# Nanobody substitutions against a CENP-V/GFA domain-containing protein

The target was a CENP-V/GFA domain-containing protein.

Target sequence: MKKTHKGSCHCGRIRFEVDIDLEAGTSRCNCSYCSKLRYWGASVKPEDFRLMCEEAGIGDYQFGTMSGHHRFCTACGVTPYGHGYVEEIGGAFVSINVACLDGVDPAEFAALPIQYMDGLHNNWWNAPAETRHM

Starting nanobody (VHH), numbered sequentially along the chain: QVQLVESGGGVVQPGRSLRLSCAASGFTFNGSAMGWYRQAPGKQRELVASIFGADDDTNYADSVKGRFTISRDNSKNTMYLQMNSLKPEDTAVYYCAKLFLLGPGTSYIYWGQGTQVTVSS

The two are predicted to dock like this:
Amino acid sequence: MKKTHKGSCHCGRIRFEVDIDLEAGTSRCNCSYCSKLRYWGASVKPEDFRLMCEEAGIGDYQFGTMSGHHRFCTACGVTPYGHGYVEEIGGAFVSINVACLDGVDPAEFAALPIQYMDGLHNNWWNAPAETRHM
Amino acid sequence: QVQLVESGGGVVQPGRSLRLSCAASGFTFNGSAMGWYRQAPGKQRELVASIFGADDDTNYADSVKGRFTISRDNSKNTMYLQMNSLKPEDTAVYYCAKLFLLGPGTSYIYWGQGTQVTVSS
């Protein structure tokens, strides 16, 4: 069931709202970027995401194909969201960092379904042998 | 292990209907990004329809809008493509696909084996 959640970076300068059903799946990956950030992602259509702050102070990191935008707080360094483009789902999408959602009960976080992906071995459709550190 | 198994293809006359099924396993099915693609001989693989999110938001290629309907049954882990008013230009191998949206700039498509649809007069 889709609900409106608020999210933020650590210092509060980046703030957003998102309409999302967290039970519809979240993901973690062991690829070189995600493993350093320990990114915990969930994706929505852009119409379900609303930035609630000024864009000044939001950094933008891209790598690889340069198709994705990883948005981070230039003050505190936290990456609360990003956006990308995938034609197969109609184009633009937004990925939020689930760890940046505010007001979620810890028991609810612990129960969320997580798809683990072995990006380090280019085996994205299977979990890696070890996920406990992710 | 992700698995996608298509069924329901065949040979039909123009104007008739077919329903494709895709049985899925190995991932959280509800809300996942999935779609149907097709590839005609000598052409590139193209999106036909996709379904994404908890609300089952759909997207269709212009060439099939109003004729094809994508849907899924979360209790059976099965996605469907209802194809009505079929035309000879719909002839192709149809693929079920699971799109892995990992984060900004990172997405991958896992393909099924495909099922042939032939529309001939």

All structures and binding outcomes described here were computed, not measured.

## Design 1: L101K + P104Y

In the binder's CDR3, Leu101 rested on target Val86, while Pro104 lay against target Gly68, His69, His70, Gly82, His83 and Ser95, its backbone hydrogen-bonded to His70. Replacing both reduced predicted binding.

The variant could not be placed reliably on the target. A charge beside valine or a bulky ring in the proline's niche may have been responsible, but the two were not separated.

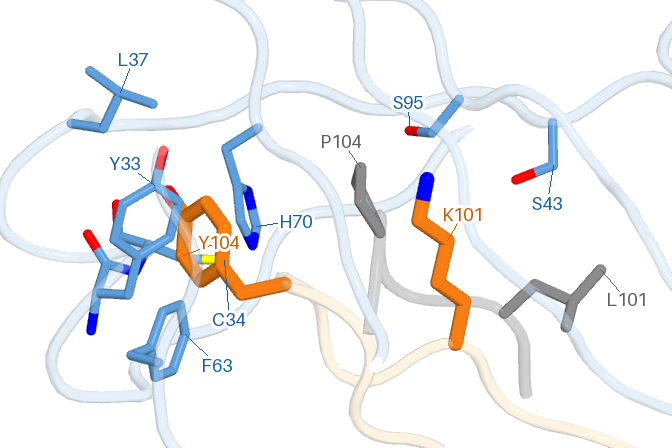
L101K + P104Y overlaid on the earlier pose near target Ser43, Phe63 and His70, with old side chains gray, new ones orange and target residues blue. These views use one predicted model apiece and draw its polar contacts as dashes; the description keeps to bonds found in a majority of the models.

## Design 2: L102Y

Leu102 in CDR3 touched target Met117 and Trp124. With tyrosine there, predicted binding was essentially unchanged, and the start remained the running best.

Tyr102 kept both partners and also reached target Cys29, Cys31 and Cys34, while binder Pro104 lost target Ser95. The larger ring apparently fitted without offering a net benefit.

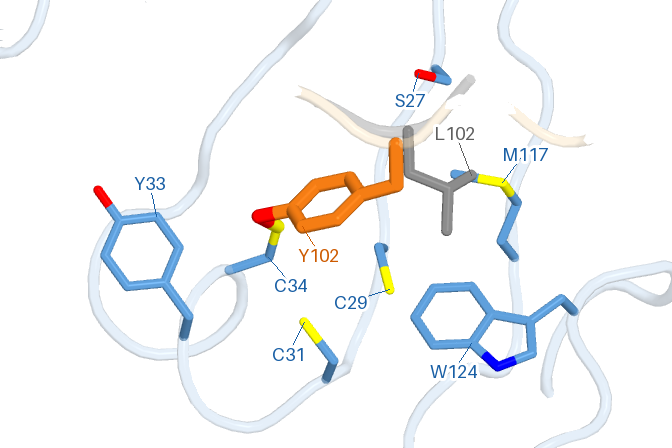
L102Y with target Cys29, Cys31, Cys34, Met117 and Trp124.

## Design 3: N30D

Asn30 in CDR1 only grazed target Ala24. Exchanging its amide for a carboxylate reduced predicted binding.

No dependable pose emerged. Since the two side chains are similar in shape, the negative charge may have mattered, but the faint original contact did not explain the result.

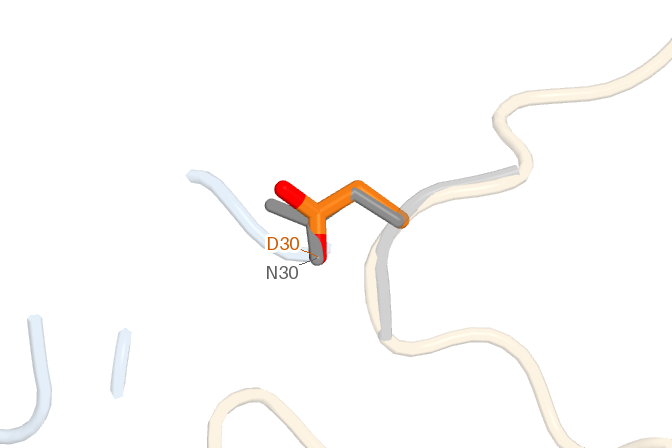
N30D overlaid on the earlier pose, with no target residue near enough to be drawn.

## Design 4: Y108L + Y110W

Two CDR3 tyrosines met neighboring target tryptophans: Tyr108 lay against Trp124 and hydrogen-bonded to it, and Tyr110 leaned on Trp125. Predicted binding was reduced by the double substitution.

The modelled pose was uncertain. Leucine removed a ring and a hydroxyl, while tryptophan added bulk, and either change could have disturbed the fit against the tryptophan pair.

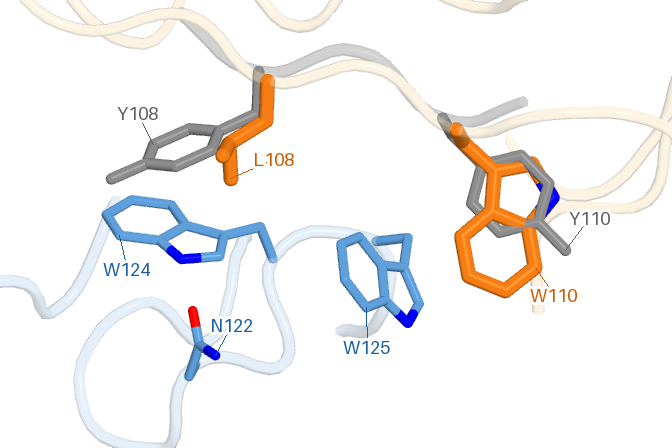
Y108L + Y110W with target Asn122, Trp124 and Trp125.

## Design 5: S50G

Ser50 in CDR2 formed a hydrogen bond to the backbone of target Glu88. The glycine variant had reduced predicted binding, leaving the start as the running best.

Its position on the target was unresolved. Glycine has no hydroxyl and makes a backbone more flexible, so the substitution plausibly loosened an anchor to this target loop.

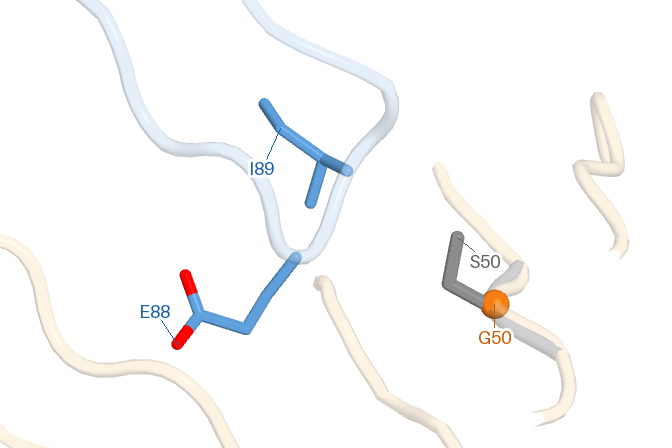
S50G overlaid on the earlier pose beside target Glu88 and Ile89.

## Design 6: G103I

Gly103 in CDR3 made only marginal contact with target Phe93 and Ser95. Isoleucine improved predicted binding, and this design became the running best.

Ile103 settled against target Tyr33, Cys34, Tyr39 and His70, probably filling a largely aromatic site that glycine had left empty. Nearby, binder Leu101 gained contact with target Ile89 and a backbone hydrogen bond to Ser43, and binder Leu102 gained target Ser27 but lost Trp124. Binder Pro104 and Ile109 drew away from target His69 and Glu88, respectively.

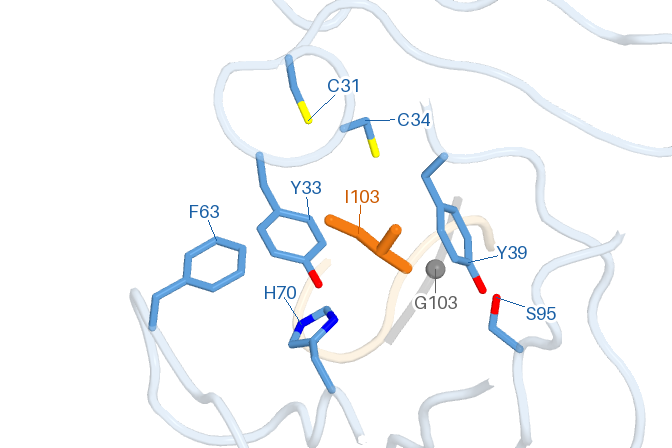
G103I with target Tyr33, Cys34, Tyr39 and His70.

## Design 7: Y108E

In the running best, now carrying G103I, Tyr108 rested on target Trp124. Glutamate left predicted binding about the same and was not kept.

Glu108 still touched Trp124, suggesting that this contact did not require a ring. Elsewhere, binder Asp55 came close to the like-charged target Asp48.

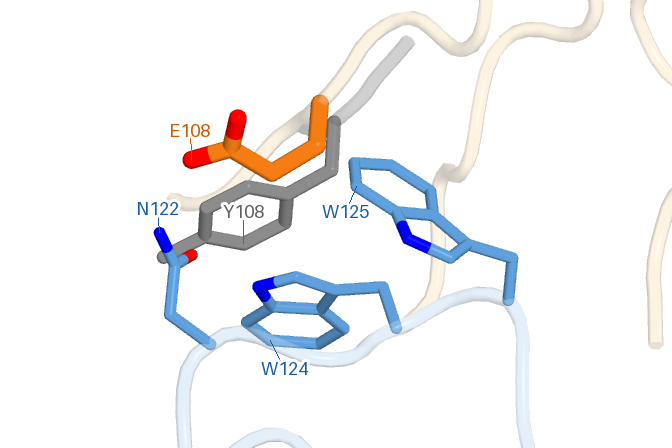
Y108E with target Asn122, Trp124 and Trp125.

## Design 8: Y108F

This substitution removed only the hydroxyl from binder Tyr108, next to target Trp124. Predicted binding was effectively unchanged, so the running best stood.

Phe108 stayed on Trp124, joined by binder Thr106, and binder Ile109 regained its packing against target Glu88. The hydroxyl seemed dispensable in this background.

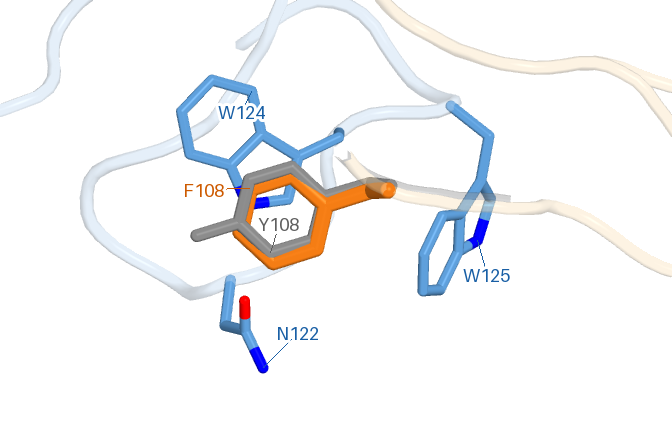
Y108F with target Asn122, Trp124 and Trp125.

## Design 9: F100R

Phe100 in CDR3 sat against target Met117 and Trp125. Arginine in its place greatly reduced predicted binding.

There was no trustworthy pose to inspect. Methionine and tryptophan offer a nonpolar surface well suited to a phenyl ring, and burying a flexible, charged side chain there was probably costly.

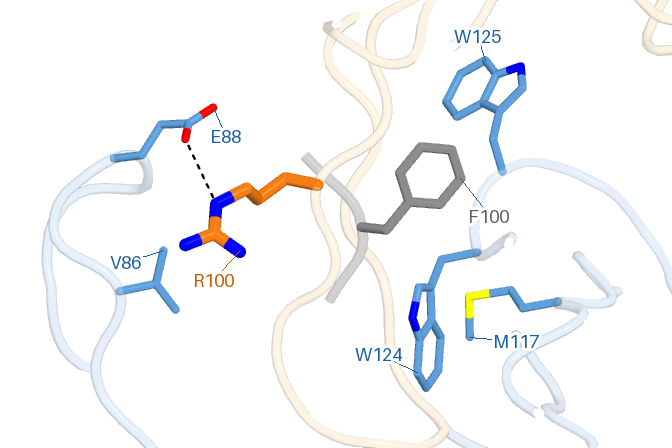
F100R with target Met117, Trp124 and Trp125.

## Design 10: D55S

Asp55 in CDR2 formed a salt bridge with target Lys2. Serine made no appreciable difference to predicted binding and was not adopted.

Ser55 hydrogen-bonded to the same lysine, so a neutral polar contact appeared able to stand in for the charge pair.

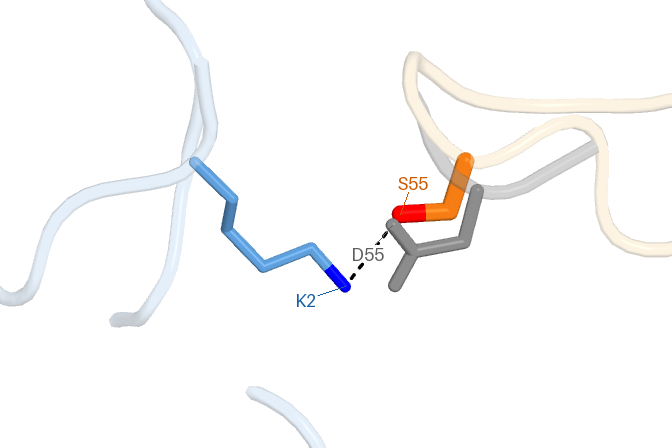
D55S with target Lys2.

## Design 11: D57R

Asp57 in CDR2 lay near target Glu47, another negative side chain. After the charge was reversed, predicted binding was about level with the running best, which stayed in place.

The nanobody took a different pose, in which Arg57 had no consistent target partner. Removing the likely repulsion thus produced no salt bridge, and the altered pose made the comparison hard to interpret.

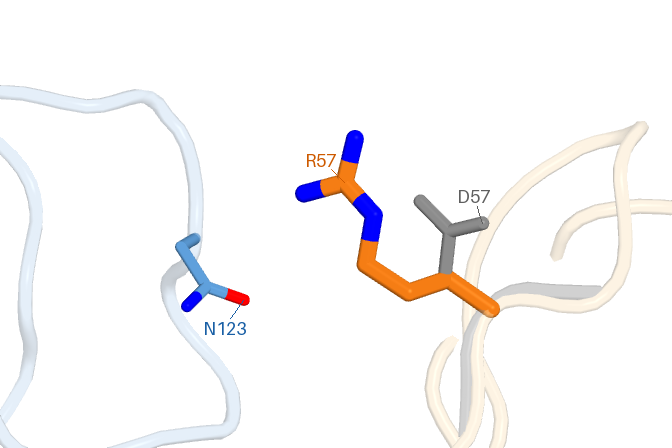
D57R with the old binder overlaid on the new pose, near target Asn123.

## Design 12: L101V + L102N

Binder Leu101 touched target Val86 and Ile89, with a backbone hydrogen bond to Ser43. Binder Leu102 contacted target Ser27, Arg28, Cys29, Cys34, Tyr39, Gly41 and Met117, with a backbone hydrogen bond to Ser95. Changing both left predicted binding largely unchanged, and neither substitution was carried forward.

Val101 kept the Ser43 bond and lay against target Ile89 and Phe93, while Asn102 met target Trp124. Binder Thr28 and Asn30 picked up target Pro113 and Ala24, respectively, and binder Ile103 lost target Tyr39. The new contacts may have offset those given up.

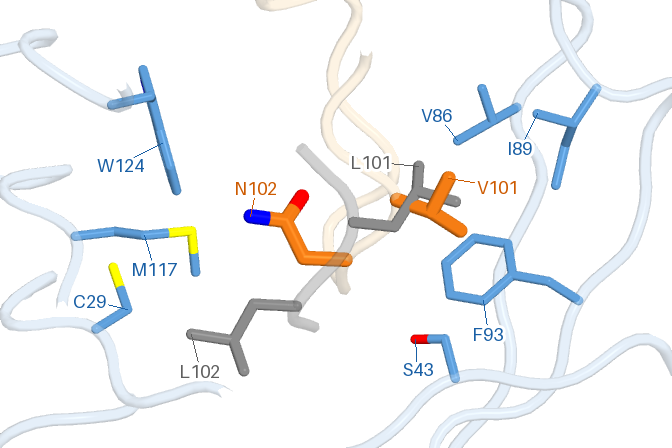
L101V + L102N with target Ser43, Ile89, Phe93 and Trp124.

## Design 13: A33G

Ala33 in CDR1 just brushed target Ile89. Without its methyl group, predicted binding stayed about the same, and the running best was retained.

Gly33 had no lasting target contact. Binder Leu99 moved from target Glu88 to Val86, and binder Pro104 and Thr106 gained target Phe93 and Trp124, respectively. Binder Leu47 lost target Glu88, and the bond from binder Leu101 to target Ser43 disappeared. The methyl itself probably contributed little.

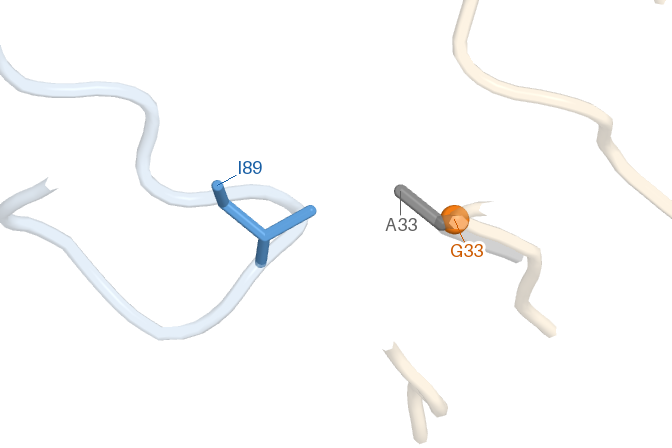
A33G with target Ile89.

## Design 14: N30D + F100P

Binder Asn30 lightly touched target Ala24, and binder Phe100 rested on target Met117 and Trp125. Together, the substitutions sharply reduced predicted binding.

No reliable complex was modelled. N30D had been unfavorable alone in the starting design, and proline both removed the aromatic ring and would constrain the CDR3 backbone. Both may have contributed, in unknown proportions.

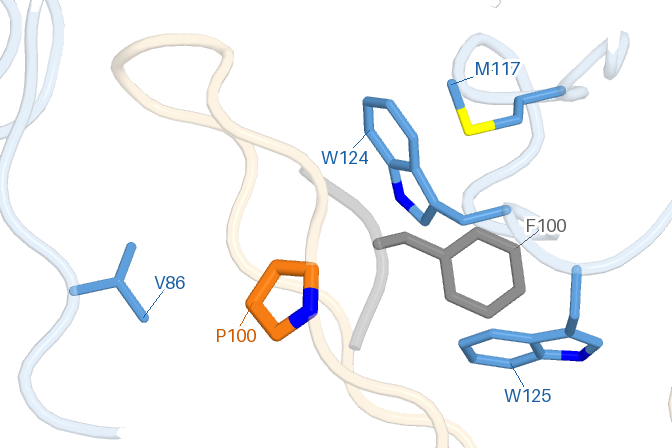
F100P overlaid on the earlier pose near target Met117, Trp124 and Trp125.

## Design 15: Y108E + I109T

In CDR3, Tyr108 lay on target Trp124, and Ile109 skimmed target Glu88 and Trp125. Predicted binding was improved, and both substitutions joined G103I in the running best.

Glu108 held the Trp124 contact, and Thr109 only grazed Trp125. Binder Asp57 gained target Lys45, binder Asp55 approached target Asp48, and binder Leu102 lost target Tyr39. Because Y108E alone had been neutral, the gain probably came from I109T or from the combination. A smaller, polar residue may suit a position so little buried by the target, though the contacts gave no clear explanation.

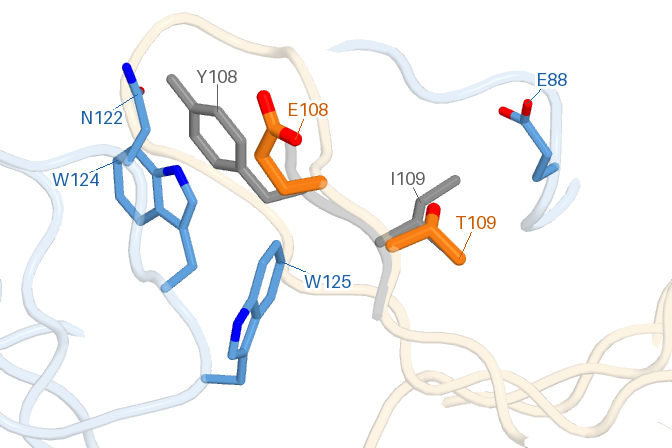
Y108E + I109T with target Glu88, Trp124 and Trp125.

## Design 16: F52W + D55I

In CDR2, Phe52 covered target Ser43, Val44, Lys45 and Ile89, while Asp55 paired with target Lys2 near Asp48. This design showed reduced predicted binding and was set aside.

Trp52 kept those partners and added target Phe93, but Ile55 hardly reached Lys2. Binder Ile103 gained target Phe63, whereas binder Leu101 lost Phe93 and binder Thr28 lost target Ala24 and Gly25. Depriving Lys2 of a polar partner, or displacing Leu101 with the larger ring, could each account for the decline.

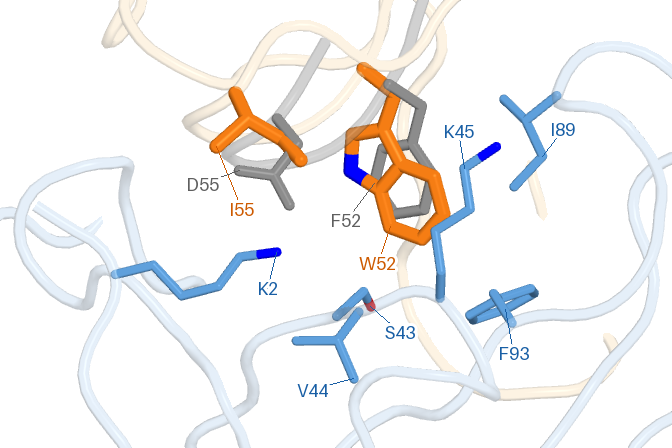
F52W + D55I with target Lys2, Lys45, Ile89 and Phe93.

## Design 17: P104S

In the running best, Pro104 touched target Phe63, and its backbone hydrogen-bonded to target Ser67 and to the backbone of Gly68. Serine greatly improved predicted binding and was kept.

Ser104 retained only the backbone bond with Gly68, so the contacts did not explain the gain. Releasing proline's constraint without adding bulk may have let CDR3 sit more comfortably. That reading was compatible with design 1, where a much larger tyrosine had been introduced alongside L101K.

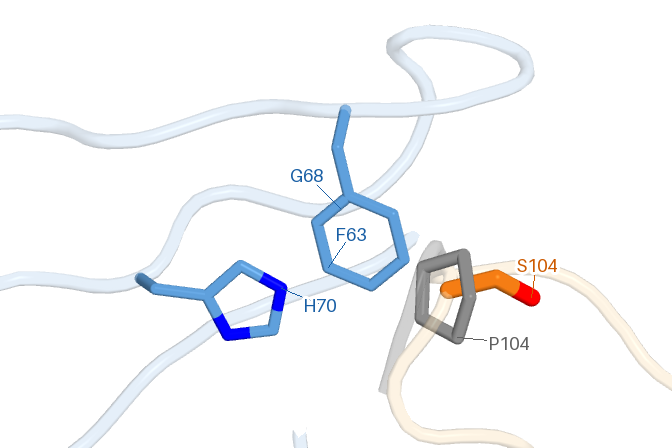
P104S with target Phe63, Gly68 and His70.

## The final design

Design 17 was the best overall. It carried G103I + P104S + Y108E + I109T, and its predicted binding was greatly improved over the start, with a confidently modelled interface.

Final sequence: QVQLVESGGGVVQPGRSLRLSCAASGFTFNGSAMGWYRQAPGKQRELVASIFGADDDTNYADSVKGRFTISRDNSKNTMYLQMNSLKPEDTAVYYCAKLFLLISGTSETYWGQGTQVTVSS

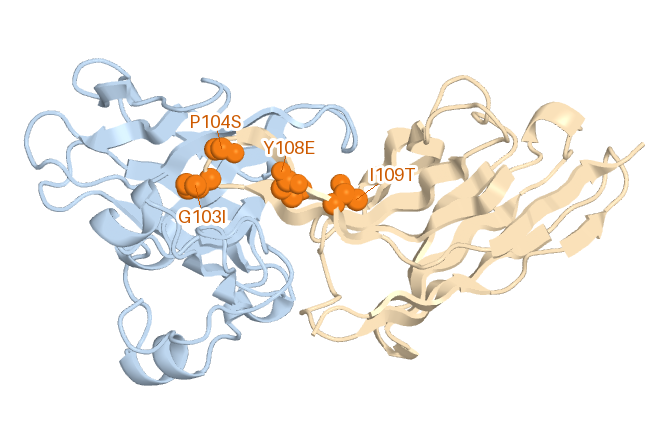
The whole final complex, with the target pale blue, the binder pale orange and the side chains that differ from the start as orange spheres.

## What this target wants from a binder

The predictions favored a CDR3 with nonpolar anchors: an aromatic Phe100 against target Met117, Trp124 and Trp125, an aliphatic residue at 101 near target Ile89, and Ile103 against target Tyr33, Cys34, Tyr39 and His70. They preferred serine to proline at 104, in a stretch whose backbone hydrogen-bonded to target Gly68, His70 and Tyr85. The polar pair Glu108 and Thr109 was also favored, with binder Tyr110 remaining on target Trp125.

In CDR2, the favored designs kept Ser50 bonded to the backbone of target Glu88, Phe52 across target Ser43 to Lys45 and Ile89, and a polar residue at 55 facing target Lys2. Binder positions 33, 57 and 102 tolerated the substitutions tried, and 108 accepted either an aromatic residue or glutamate.

The predictions argued against arginine at binder position 100, glycine at 50 and aspartate at 30. L101K + P104Y, Y108L + Y110W, N30D + F100P and F52W + D55I were also disfavored, though that evidence applied to each pair as a whole.